Client: What is the starting design, and how does it sit?

Consultant: It is a nanobody, numbered sequentially, against the YcgL domain-containing protein D6717_12510 from Gammaproteobacteria. All structures and outcomes here are computed, not measured.

Target: MQCYVYRSSRKADTYVYLPRKDDFSDIPEELMRILGRLEFALEFELTPERRLAQEDPQQVLRSLEERGFHLQMPPQNEAPL

Starting nanobody: QVQLVESGGGLVQAGDSLRLSCAASGRTSSTKYAGWFRQALGKEREFVAVINLSGGSTYYTDSVKGRFTISRDNAKNTVYLQMNSLKPEDTAVYYCARSVYNLGNLAGLESLYNYWGQGTQVTVSS

Computed backbone of the complex, before any changes:
């Protein structure tokens, strides 16, 4: 499936994956506030075999199918809320 | 894909302790964070406690710090909530939840949790 990746303007190294370009309607409003403006970064074809640097492609596919988005946070250790 | 079942709820007196359990089955290796949320009658569901399943770091809402302890047994795919010094204000349905995301400081946002148990009632009488 085609996958569209957006960078958060407010949270460093944080990305959102979408199944439809510029369709933010499935993202929870509270999360949108935290992430701020989402800036389009790239699109690609996502398959179960697609290699991703930091994410499991099968989990990304499941998240897109089940929720309509996938969230990628930095790999480590943000301070507590 | 992941099923969660809570147990250990019940009716207790103020000052008592309870231990809640959350057994997970299915594709549990995909989950990175586990947490407890609670919903009192007439209120919105609120964050209680969270644990990073790989590193074991924990975080609690202020009202339960020092009284509640979240822990895990990865061999049993089970997460616990030890609740000490219970108060009437702790009365709620308690839900366990798991997230596939590396939540960091977003661990209190219930909308980021993918899998939820059915809940277990905890009632604390005065």
């Amino acid at each position: 499936m085609q996958c569209y990746v957006y960078r958060s303007s407010r949270k460093a190294d944080t990305y959102v994956y979408l199944p439809r370009k510029d369709d933010f309607s499935d993202i929870p409003e509270e999360l949108m506030r935290i992430l701020g403006r989402l800036e389009f970064a790239l699109e690609f074809e996502l398959t179960p075999e697609r290699r991703l640097a930091q994410e499991d492609p099968q989990q990304v596919l499941r998240s897109l199918e089940e929720r309509g988005f996938h969230l990628q946070m930095p790999p480590q250790n943000e301070a507590p809320l | 894909q992941v099923q969660l079942v809570e147990s250990g709820g019940g009716l207790v007196q103020a000052g008592d302790s309870l231990r809640l359990s959350c057994a997970a089955s299915g594709r549990t290796s995909s989950t990175k964070y586990a947490g407890w949320f609670r919903q009192a009658l007439g209120k919105e569901r609120e964050f209680v406690a969270v644990i990073n399943l790989s590193g074991g770091s924990t975080y609690y809402t202020d009202s339960v710090k020092g009284r509640f302890t979240i822990s895990r047994d990865n061999a049993k795919n089970t997460v616990y909530l030890q609740m000490n010094s219970l108060k009437p204000e702790d009365t709620a349905v308690y839900y366990c939840a798991r997230s596939v995301y590396n939540l960091g400081n977003l661990a209190g946002l219930e909308s980021l949790y993918n899998y939820w148990g059915q809940g277990t009632q905890v009632t604390v009488s005065s």

The CDR3 loop makes most of the contacts. Its Y101, L106, L109 and L112 cover the target's L31, I34, H70, L71 and M73, while its N102 and N105 supply hydrogen bonds. Each round modifies the baseline, the best design so far. Edited positions are the binder's, and the residues they touch are the target's.

Client: The first round changes CDR3: V to L at position 100, A to W at 107 and S to R at 111. V100 rests on Q59, A107 grazes L81, and S111 touches P28 and hydrogen-bonds through its backbone to R67. Help, hindrance or neither?

Consultant: A predicted hindrance. No reliable pose emerges. Arginine near the target's R67 might be repelled, but no edit is isolated.

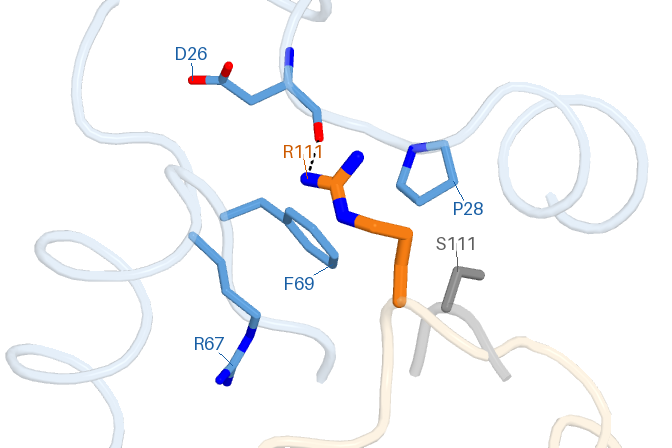
S to R at position 111 near target P28 and R67, with old side chains gray, new ones orange and target residues blue. In every panel, a dashed line is a polar contact in that particular model; the text counts only contacts that most of the models share.

Client: Take S to R at position 57 in CDR2, N to F at 102 and N to G at 105. S57 has no steady partner, N102 hydrogen-bonds to P74's backbone, and N105 bonds to K11 and touches L81. Can this out-bind the baseline?

Consultant: No, it is predicted to fall short, with no dependable placement. Losing both hydrogen-bonding amides may be why.

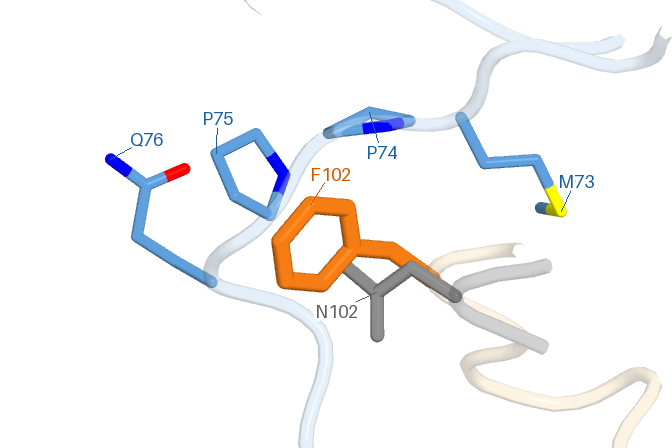
N to F at position 102, near target M73, P74 and P75.

Client: How does binding change with N to D at position 105, L to F at 106 and S to A at 111? L106 lies against I34 and M73, between N105's bond to K11 and S111's to R67.

Consultant: Predicted binding erodes, and the pose is uncertain. Aspartate could suit K11, so perhaps phenylalanine crowds the leucine's niche.

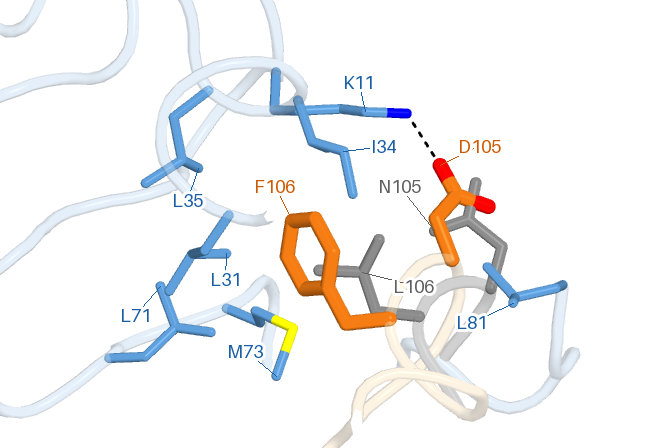
L to F at position 106 and N to D at 105, near target K11, I34 and M73.

Client: Your verdict on S to L at position 30 in CDR1, Y to F at 101 and L to E at 103? S30 brushes Q59 and R62, Y101 lies on H70 and L71, and L103 skims M73.

Consultant: A hindrance, by prediction, with no trustworthy pose. A charge beside nonpolar M73 or the lost tyrosine hydroxyl could be responsible.

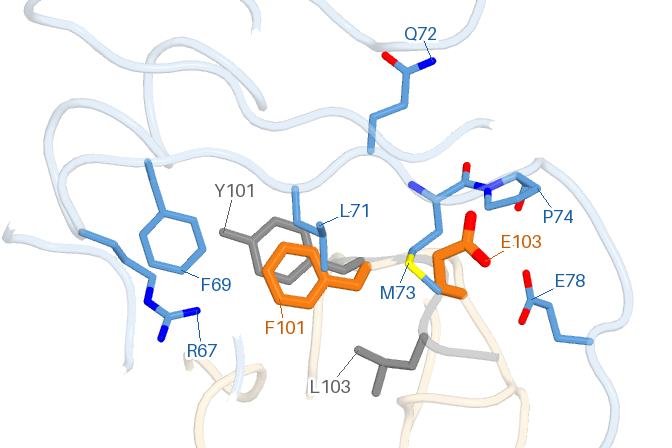
Y to F at position 101 and L to E at 103, overlaid on the earlier pose near target L71 and M73.

Client: Can A to R at position 107, E to L at 110 and S to A at 111 beat the baseline? A107 grazes L81, E110 has no steady contact, and S111 meets P28 and R67.

Consultant: No, it ties in the predictions, so the baseline stays. R107 and L110 find no steady partners. A111 keeps both contacts, suggesting the hydroxyl is dispensable. The binder's S57 gains a bond to E78, while its Y59 and N105 leave L81.

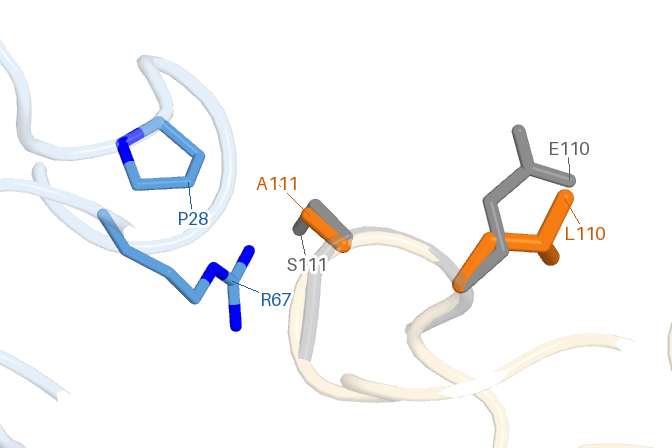
S to A at position 111 and E to L at 110, with target P28 and R67.

Client: What about N to F at position 102, N to G at 105 and S to G at 111? The old residues bond to P74, K11 and R67 respectively.

Consultant: They erode modelled binding, leaving no clear pose. Both asparagines are lost again, and two glycines may loosen the loop.

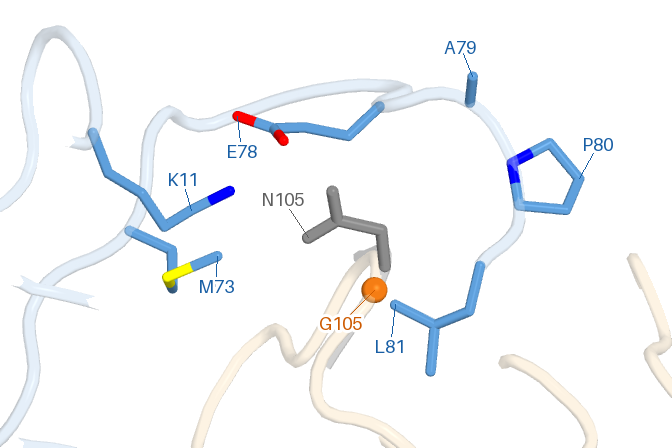
N to G at position 105, overlaid on the earlier pose near target K11 and L81.

Client: How do you judge Y to L at position 59 and V to Q at 100? Y59, in CDR2, covers P80 and L81, and V100 touches the target's Q59.

Consultant: A computed hindrance, without a credible pose. Either edit could weaken a nonpolar contact.

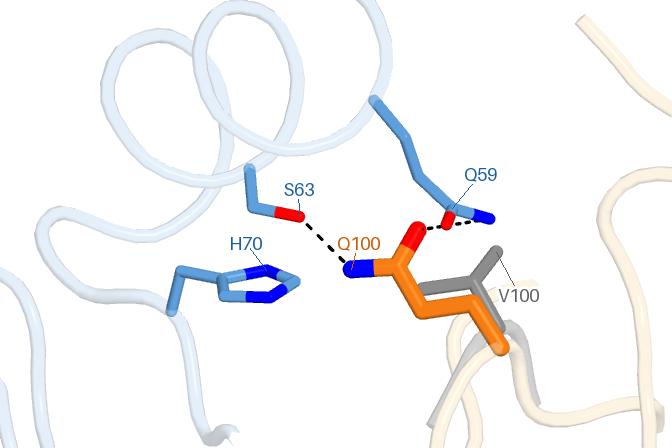
V to Q at position 100, near target Q59, S63 and H70.

Client: Can Y to W at position 101 and E to L at 110 outdo the baseline? Y101 rests on H70 and L71, while E110 lacks a steady partner.

Consultant: Yes, the pair is predicted to bind better and becomes the baseline. W101 keeps those contacts, reaches S63, R67 and F69, and hydrogen-bonds to S63 and H70. L110 has no steady contact, so the broader ring probably contributes most, though it isn't tested alone.

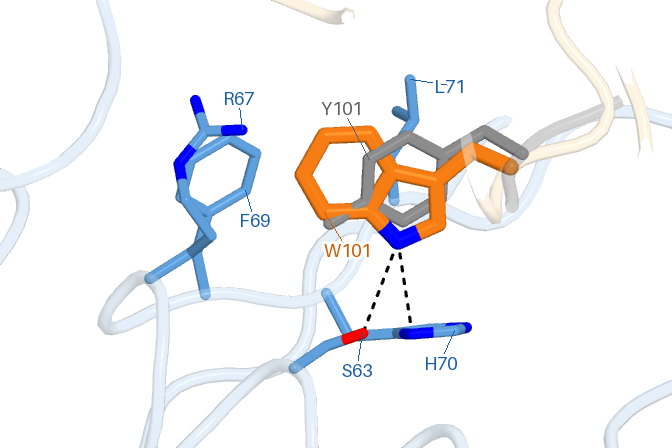
Y to W at position 101, with target S63, R67, F69, H70 and L71.

Client: What follows from N to T at position 52, Y to K at 59 and W to I at 101? N52 and Y59, both in CDR2, now lack steady contacts, while W101 spans that patch around H70.

Consultant: Predicted binding drops sharply, with no convincing pose. Isoleucine offers neither the ring's surface nor its hydrogen-bond donor, a likely cause.

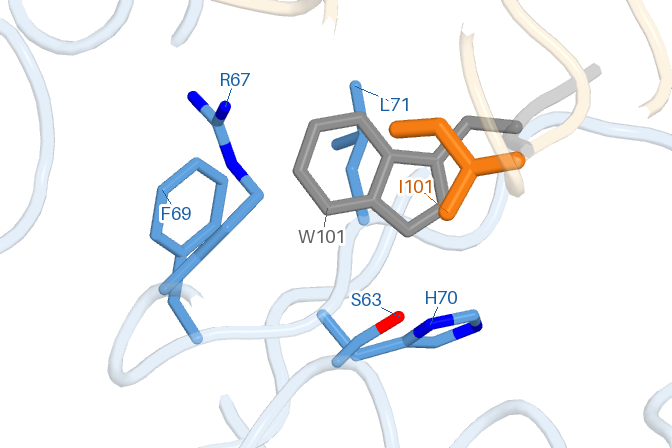
W to I at position 101, near target F69, H70 and L71.

Client: Your view of W to Y at position 101, L to S at 109 and L to E at 110? W101 covers the H70 patch, L109 touches E30 and I34, and L110 has no steady partner.

Consultant: A major predicted hindrance, with no settled pose. Only S109 distinguishes this from the starting design, so the leucine's nonpolar contact probably matters too.

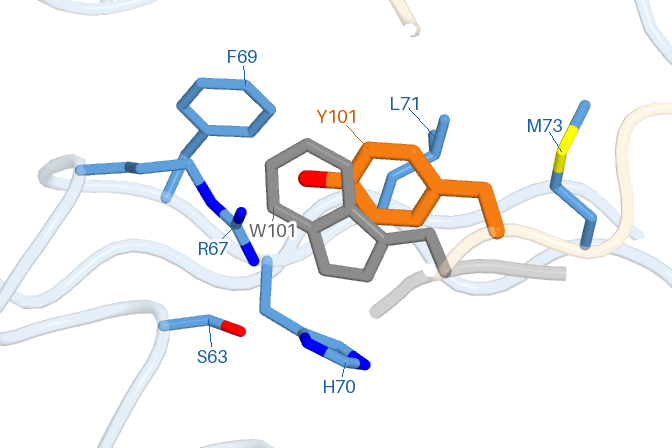
W to Y at position 101, near target F69, H70 and L71.

Client: Can Y to L at position 33 and S to T at 57 surpass the baseline? Y33, in CDR1, hydrogen-bonds to N77's backbone, and S57 touches E78.

Consultant: No, it falls short in the predictions, and its placement is unclear. Leucine can't make that bond, though threonine's extra bulk might also interfere.

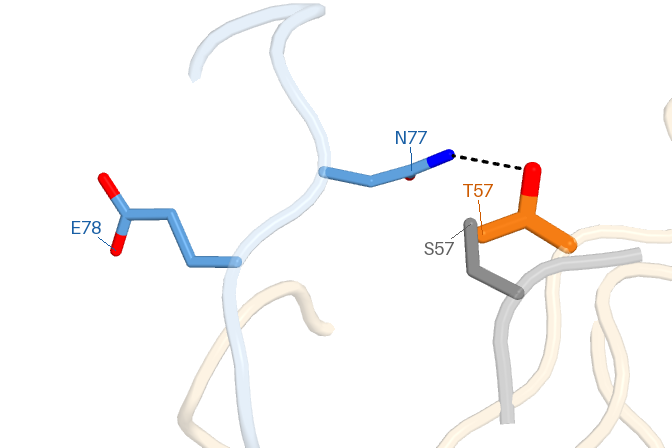
S to T at position 57, near target N77 and E78.

Client: How does binding respond to Y to N at position 33, N to Y at 102 and A to V at 107? Y33 bonds to N77, N102 now only skims M73, P74 and P75, and A107 has no steady contact.

Consultant: Predicted binding rises, and all three are carried forward. Y102 leans on P75, as aromatic rings often do with proline, while N33 and V107 have no steady partners. The binder's Q1 regains a bond to E66, but W101 loses S63. These contacts don't clearly explain the gain.

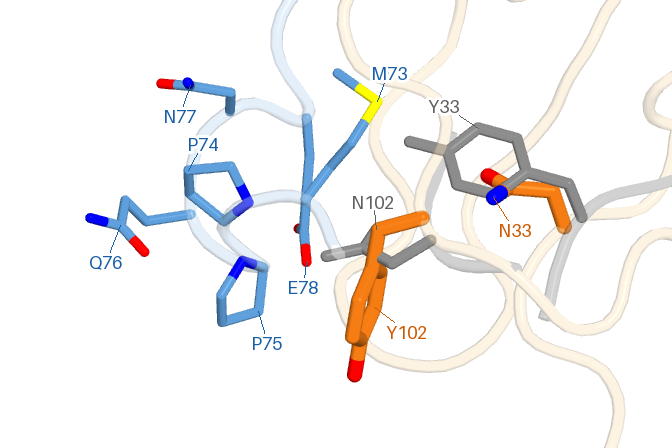
N to Y at position 102 and Y to N at 33, near target P75 and N77.

Client: Help or hindrance: S to T at position 57 and L to K at 109? S57 now lacks a steady contact, and L109 rests on E30.

Consultant: A large predicted hindrance. K109 forms a salt bridge with E30 and touches I34, while T57 grazes N77. The binder's N114 and Y115 gain contact with R67, but its Q1 loses E66, V100 loses Q59, and S111 loses its R67 bond. The salt bridge may not repay that rearrangement.

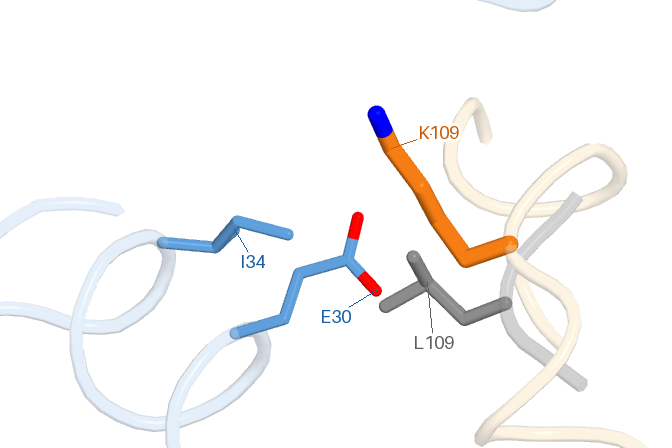
L to K at position 109, beside target E30 and I34.

Client: Can N to I at position 105, S to I at 111 and N to K at 114 out-bind the baseline? N105 meets K11 and L81, S111 meets P28, E30 and R67, and N114 brushes R67.

Consultant: No, it is predicted to fall far short, with no reliable pose. Isoleucine side chains can't hydrogen-bond to K11 or E30, and lysine may repel R67.

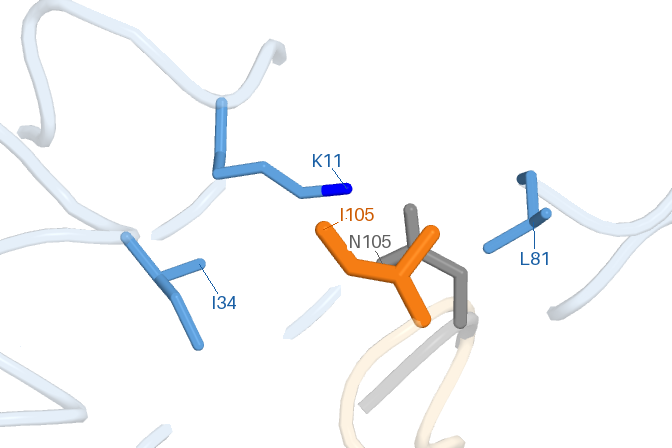
N to I at position 105, near target K11, I34 and L81.

Client: What is the effect of G to R at position 104, L to W at 109 and Y to N at 115? G104 skims M73 and N77, L109 touches E30, and Y115 grazes E66.

Consultant: Computed binding erodes badly, leaving the pose undetermined. Arginine or tryptophan may be too bulky here.

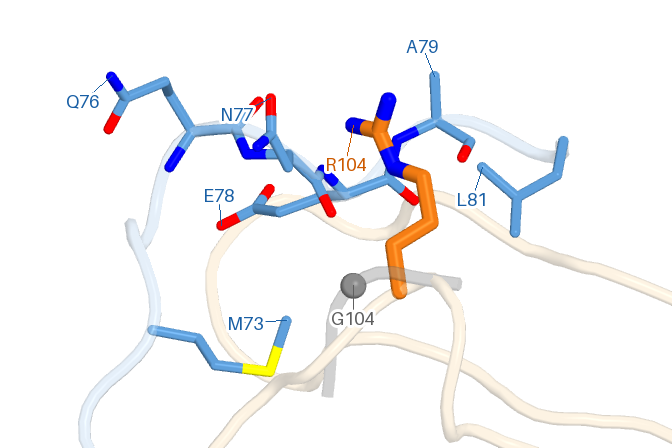
G to R at position 104, overlaid on the earlier pose near target M73, N77 and E78.

Client: Your verdict on Y to S at position 59, V to F at 100 and Y to N at 102? The old residues touch the target's P80, Q59 and P75 respectively.

Consultant: A large predicted help, and the new baseline. S59 touches N77 and bonds to E78's backbone. F100 lies along helical S63, E66 and R67, its backbone bonding to Q59. N102 bonds to M73's backbone and contacts M73, P74 and P75. The binder's S30, K32 and V50 gain Q59, E55 and N77 respectively, while its Q1 loses E66 and L112 loses L71. Smaller polar residues may let the target's tail settle closer while phenylalanine covers the helix, but the credit can't be divided.

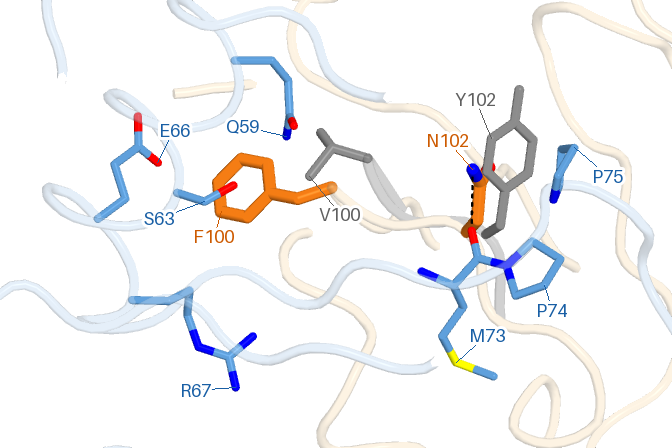
Y to N at position 102 and V to F at 100, near target S63, R67, M73 and P75.

Client: Can S to Y at position 59, W to V at 101 and G to H at 104 beat that? S59 meets N77 and E78, W101 covers the H70 patch, and G104 bonds backbone to backbone with E78.

Consultant: No, predicted binding is far weaker, with no dependable pose. Valine gives up the ring, and the larger residues may crowd the tail.

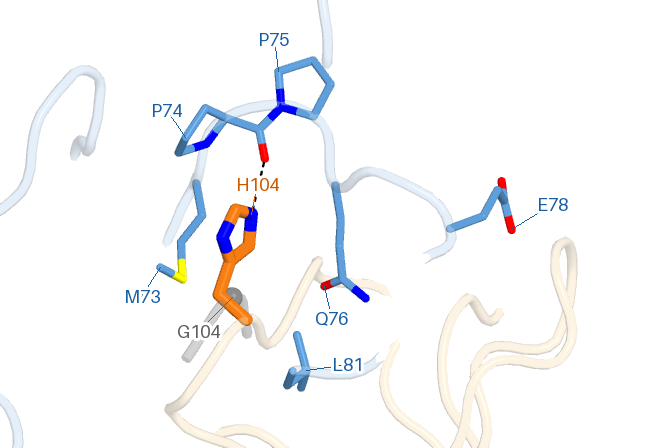
G to H at position 104, near target M73, Q76 and E78.

Client: Which design is best overall?

Consultant: The one from round sixteen, predicted to bind far better than the start, with a confident interface. It differs by N33, S59, F100, W101, V107 and L110.

Final nanobody: QVQLVESGGGLVQAGDSLRLSCAASGRTSSTKNAGWFRQALGKEREFVAVINLSGGSTSYTDSVKGRFTISRDNAKNTVYLQMNSLKPEDTAVYYCARSFWNLGNLVGLLSLYNYWGQGTQVTVSS

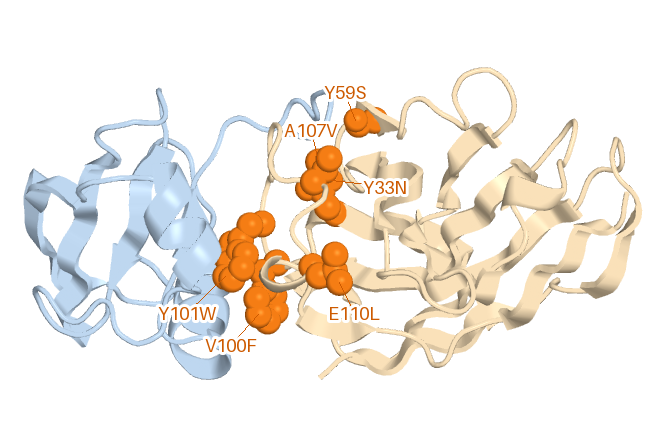
The final complex, with the target pale blue, the binder pale orange and side chains changed from the start as orange spheres.

Client: What does this target want from a binder?

Consultant: The predictions favor aromatic rings at binder positions 100 and 101, especially tryptophan at 101, covering the target from S63 to L71. They favor leucines at 106 and 109 against I34, and a small residue at 111 beside P28. Along the target's tail, M73 to L81, they favor compact hydrogen-bonding residues: asparagine at 33, 102 and 105, serine at 57 and 59, and glycine at 104.

They disfavor losing the ring at 101, adding bulk at 104 or 111, and replacing N105 or L109, even for a salt bridge. Since edits always come in groups, each individual preference remains an inference.